A nanobody against a Streptomyces acetyltransferase

A tryptophan sits in a loop of our target, a GNAT family N-acetyltransferase from Streptomyces. That loop, neighboring strands and a helix make up much of the binding site.

Here is the target: MTNDEVTPAAAAIVARSWQTLLGYGPDRIDPAVPRAAYSHPALRELFPAVSHGVLYLSRCIRYPWTRDIGTAFPQAAGGYRVRRQSDSTLLGVTETAEEAYRLIAAHLPEGCGPAIDGTANDL

And here is our starting nanobody: QWQLVESGGGLVQAGGSLRLSCTASGFTFSDLTLGWYRQTAGNEREWVAFIYEVDITYYADSVKGRFTISRDNAKNTVYLQMNSLKPEDTAVYYCAAFYPYIDLDSWGQGTPVTVSS

Structure prediction before any mutation:
Amino acid sequence: MTNDEVTPAAAAIVARSWQTLLGYGPDRIDPAVPRAAYSHPALRELFPAVSHGVLYLSRCIRYPWTRDIGTAFPQAAGGYRVRRQSDSTLLGVTETAEEAYRLIAAHLPEGCGPAIDGTANDL
Amino acid sequence: QWQLVESGGGLVQAGGSLRLSCTASGFTFSDLTLGWYRQTAGNEREWVAFIYEVDITYYADSVKGRFTISRDNAKNTVYLQMNSLKPEDTAVYYCAAFYPYIDLDSWGQGTPVTVSS
């Protein structure tokens, strides 16, 4: 078995990605969002990406990425709609990013560990 | 709706250099993870390099130190600078662009690279 599940290179990519994302201004993403996610030890070991003001988390660093971690979608009226994209489950609706990421951390897939140097097909 | 167009492939002698380019349209380019893959006849596509939306780069072991991926968001273009080319680098090189949840249909048509000894 190759050691592409968790490697020093994968951990380094994850850590550098978080460092960058935590420095983003509000024009890229509300800073409360990556800060709330990062406060959770299990989530900061996952691979993060930001697209159109939304933070996505994956269990791997290479394409195809996993979609089985919850995603907090900001709502126009405020708050977050929290969905797991892999099965379209609504995990909840929350008022704050802190509540959203608490909910996400509480619903991690079984066996979720640090992001691997691999793809969704390796999990 | 969106397209990737590669260029810069060709014939080069071992030890030489090539620079591949890939221009994207129809995307919010700065949000993309961009990558290069390559494929030889009879084999699966092989990952070569990524540049993540956060501008962090990551390379396959076979190309580390020889290839450099970079991006120019103003030109919607990703580059692969290939130095110290070897015959085993001969392949069709594909540009790919990813949002976290987008399918493989975000691929270019490929640009062939031949490295002669």

Every structure and outcome you will meet is a computed prediction, with no assay behind it. Numbering runs sequentially along each chain rather than by an antibody scheme.

The binder's CDR2 loop reaches the target's helix, while CDR3 meets the strands and that tryptophan, W65. Each mutant is made from the current lead, initially the starting design, and compared with it.

We begin with Y52W, whose predicted affinity trails the lead's. The binder's tyrosine rests against target I13 and F47 and hydrogen bonds to the backbone of I61. Tryptophan yields no reliable pose, perhaps because it is bulkier and lacks the hydroxyl.

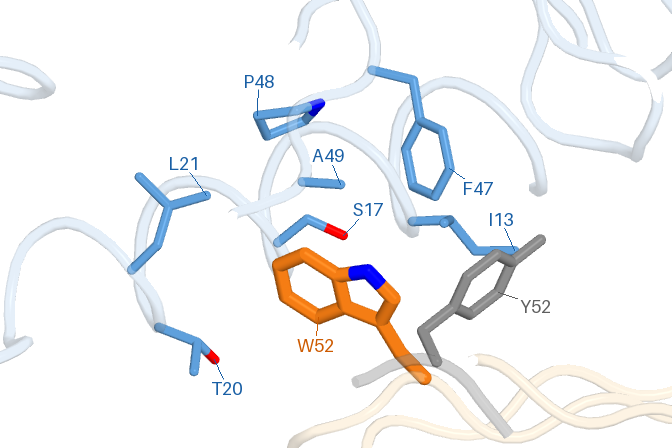
Y52W, with the old side chain gray, the new one orange, and target residues including I13 and F47 blue. Only one of the repeated predictions is pictured each time, with dashes for its possible hydrogen bonds; only those that persist from model to model count as bonds in the text.

The modelled effect of Y101A on binding is about neutral, so the lead stands. Like tyrosine, alanine touches target Y56, and its backbone adds a hydrogen bond to R67. This CDR3 ring seems dispensable.

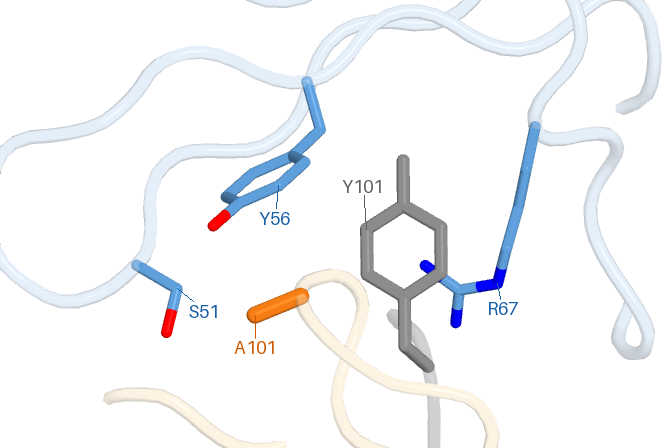
Y101A near target S51, Y56 and R67, with the old binder laid onto the new pose.

After Y99F, we expect roughly the same affinity, and keep the lead. Phenylalanine gives up tyrosine's contact with target H52. New contacts elsewhere may compensate, including a salt bridge from binder D31 to target R28.

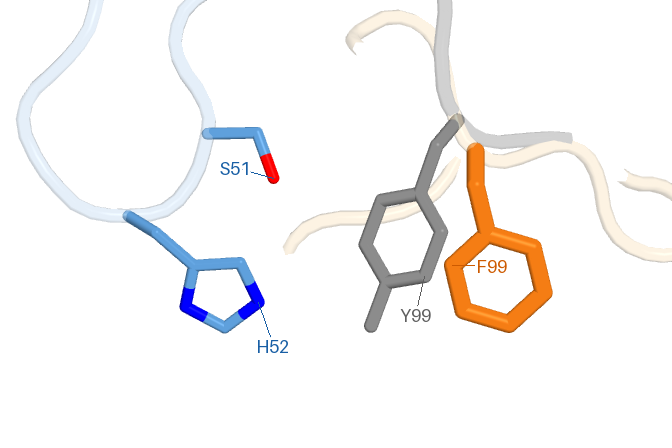
Y99F beside target S51 and H52.

The predicted affinity conferred by Y101V+I102R exceeds the lead's. Valine keeps tyrosine's contact with target Y56, neither residue at 102 steadily engages the target, and binder D31 gains a salt bridge to target R28. We cannot divide the credit, and both swaps carry forward.

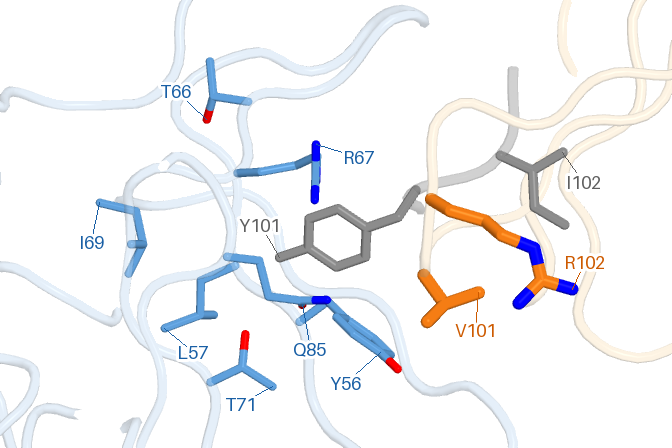
Y101V+I102R near target Y56, R67 and Q85.

The computed effect of Y58S+D103P is severely detrimental. Binder Y58 lies against target A9, I13, I61 and D117, hydrogen bonding to the last, whereas binder D103 only grazes target Y63 and R67. The mutant cannot be placed confidently. Losing the ring is a plausible cause, but proline might also distort CDR3.

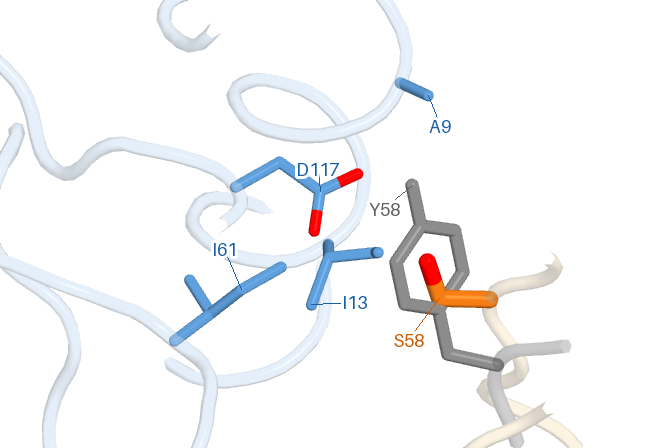
Y58S among target A9, I13, I61 and D117.

After I56E+F98M, the binder shows a large predicted loss in affinity. In the lead, I56 touches target R16, and F98 meets target Y63 and W65. You might expect glutamate to suit that arginine, yet no dependable pose emerges. Either swap could be removing useful nonpolar packing.

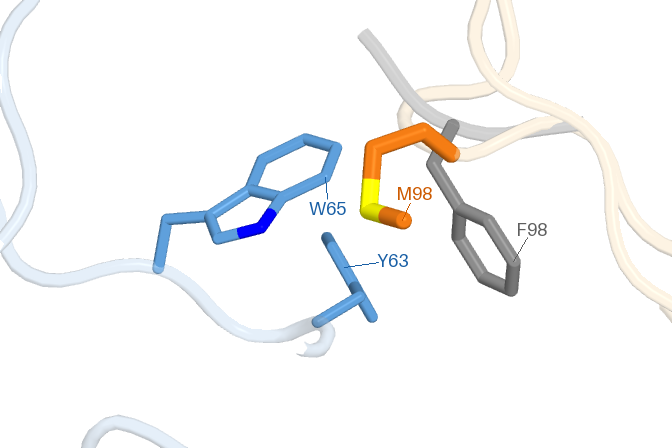
F98M beside target Y63 and W65, with the mutant laid onto the earlier design's pose.

With I56W+P100L, modelled affinity falls far below the lead's. The original isoleucine contacts target R16, and the proline nestles against target A49, S51 and Y56. The mutant's placement is uncertain, so crowding from larger side chains and a loosened CDR3 both remain guesses.

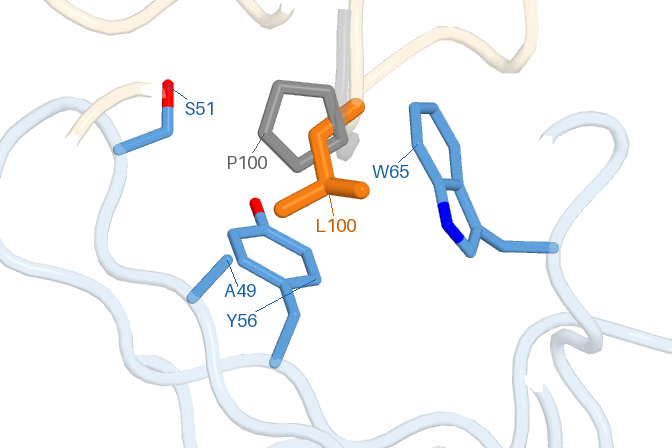
P100L among target A49, S51, Y56 and W65.

V101Y+D105Y has a detrimental effect on predicted binding. Tyrosine at 101 extends valine's contact with target Y56 to L57, S58, W65, T66 and R67. But binder position 105 loses its hydrogen bond to target Y63 while still touching it, and the salt bridge to target R28 disappears. A richer contact at one position need not improve the whole.

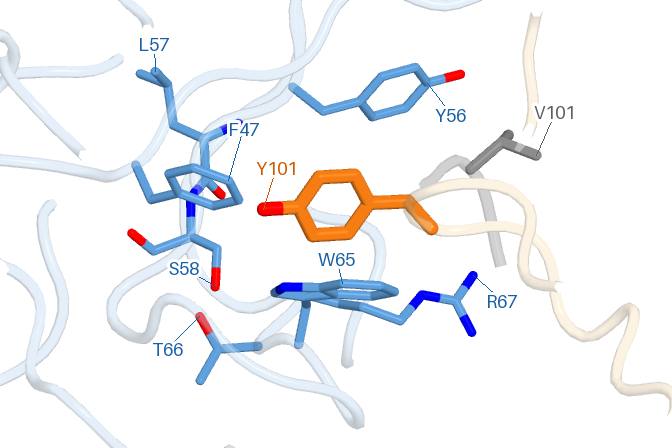
V101Y with target Y56, L57, S58, W65 and R67.

After Y58R, expected affinity drops sharply. Tyrosine's packing and its hydrogen bond to target D117 give way to an unresolved pose. Arginine could in principle pair with that aspartate, but probably replaces the ring poorly against nonpolar A9, I13 and I61.

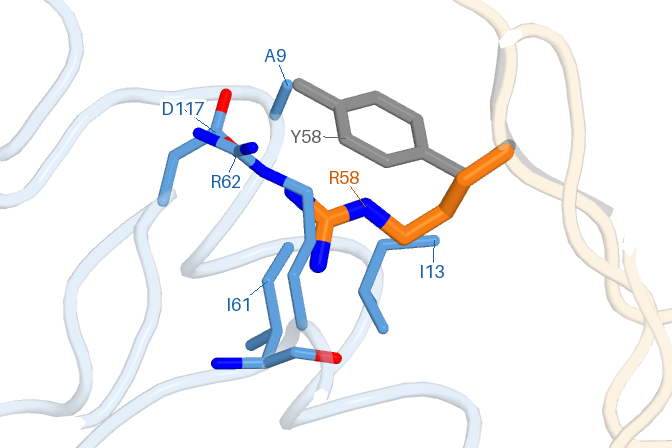
Y58R near target A9, I13, I61 and D117, with the mutant laid onto the earlier design's pose.

The computed affinity conferred by Y99D far exceeds the lead's. Tyrosine here only brushes target W65, while aspartate hydrogen bonds to target S51. Next door, binder P100 trades its contacts with target A49 and S51 for a backbone hydrogen bond to R67, and binder F50 reaches target W65. Since phenylalanine made little difference earlier, a short hydrogen bond acceptor seems more useful here than a ring. This becomes the current lead.

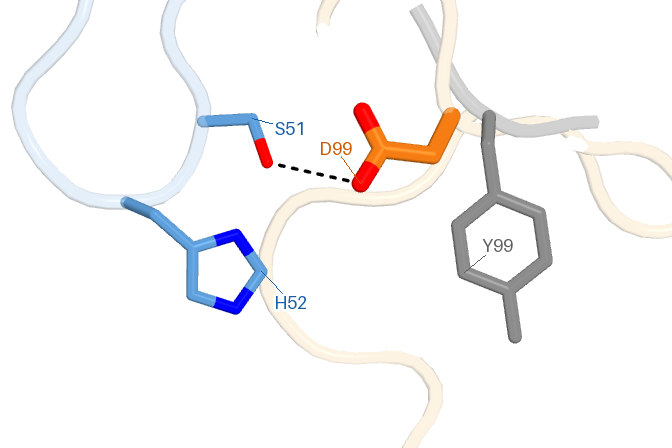
Y99D beside target S51 and H52.

The predicted effect of I56N is unfavorable. Isoleucine leans on target R16 and S17; asparagine keeps R16 and hydrogen bonds to S17, while binder F50 lets go of target W65. The new bond apparently does not repay the lost packing.

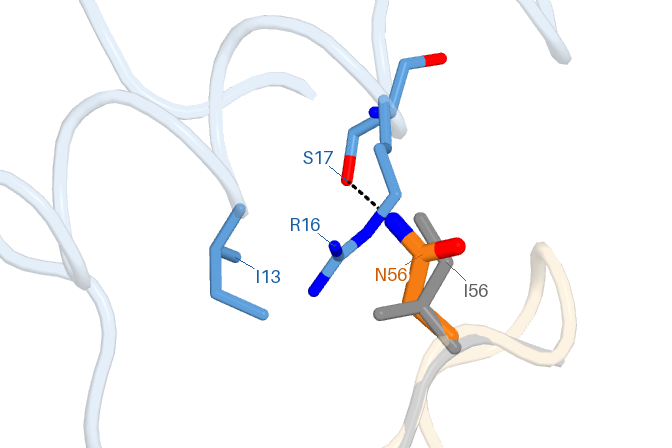
I56N against target I13, R16 and S17.

After V101S, the binder loses modelled affinity. Valine now touches target S51, V54 and Y56; serine retains only Y56, and the backbone hydrogen bond moves from target R67 to Q85. Binder D99 also loses its bond to target S51, suggesting that valine helps seat the loop.

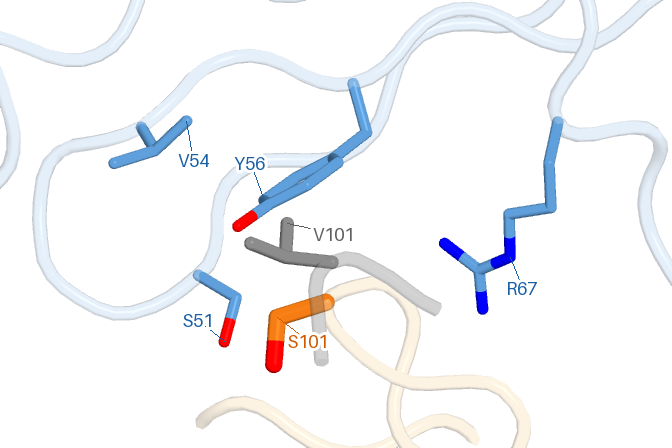
V101S among target S51, V54, Y56 and R67.

Y52P leaves predicted affinity far behind the lead's. The pose shifts, and proline meets target F73 instead of tyrosine's partners I13, F47 and I61. Together with the tryptophan result, this suggests that tyrosine's particular shape and hydroxyl matter.

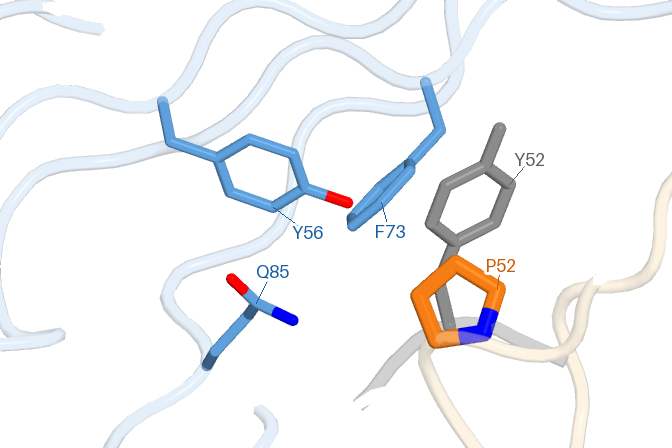
Y52P with target Y56, F73 and Q85, the old binder laid onto the new pose.

The effect of V54G on computed binding is favorable, giving us a new lead. The binder's valine sits against target S17 and T20, whereas glycine scarcely reaches T20. Binder D31 and E53 lose interactions too, so the contacts do not readily explain the gain, although binder R102 now touches target H52. Glycine may ease the CDR2 turn.

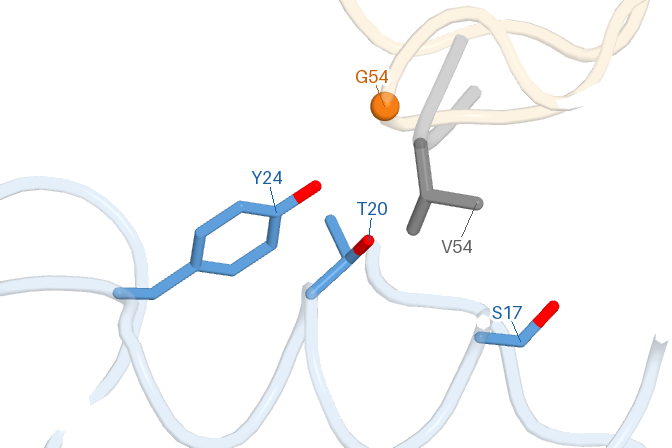
V54G near target S17, T20 and Y24.

After Y58G, we see a steep loss in predicted affinity. Glycine keeps none of tyrosine's contacts with target A9, I13, I61 or D117. Every replacement tried here is consistent with tyrosine serving as an anchor.

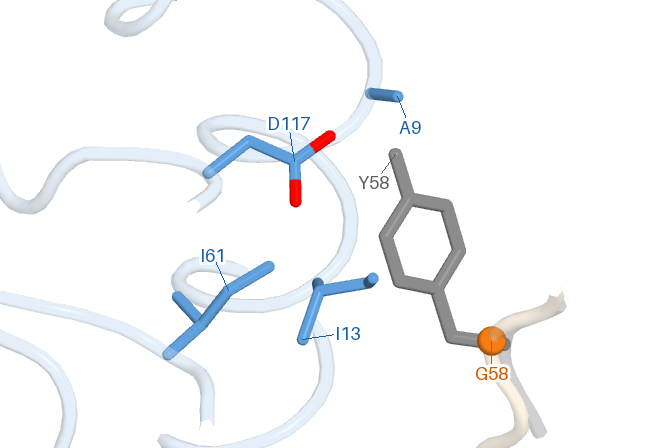
Y58G among target A9, I13, I61 and D117.

The modelled affinity conferred by F50T roughly equals the lead's, so phenylalanine stays. Its ring touches target R62, Y63 and W65, while threonine makes no lasting contact. The contacts do not explain why that costs so little.

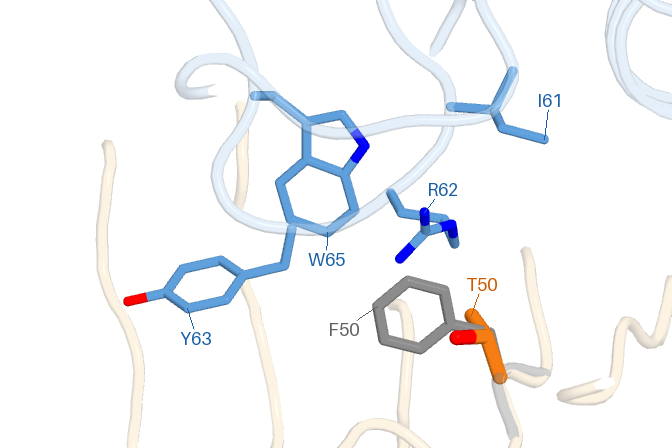
F50T beside target I61, R62, Y63 and W65.

The best design overall carries V54G+Y99D+Y101V+I102R and is predicted to bind far better than the start. Here is its sequence: QWQLVESGGGLVQAGGSLRLSCTASGFTFSDLTLGWYRQTAGNEREWVAFIYEGDITYYADSVKGRFTISRDNAKNTVYLQMNSLKPEDTAVYYCAAFDPVRDLDSWGQGTPVTVSS

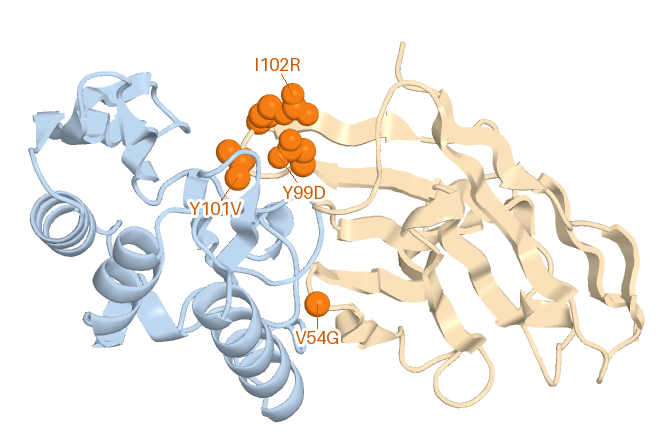
The whole final complex, with the target pale blue, the binder pale orange, and side chains that differ from the start as orange spheres.

So what does this target want? In the binder's CDR2, the predictions favor tyrosines at 52 and 58, each combining nonpolar packing with a hydrogen bond, along with isoleucine at 56 against the helix and glycine at 54. Position 50 tolerates losing its ring.

In CDR3, they favor aspartate at 99 to bond with target S51, and compact, nonpolar valine at 101 against the strands. Binder F98, P100 and D105 meet the target's aromatic Y56, Y63 and W65 between them and seem worth keeping, though they, like position 102, were only changed in pairs.

The predictions argue against replacing either CDR2 tyrosine, making 56 or 101 polar, or assuming that a bigger side chain with more contacts will make a better binder.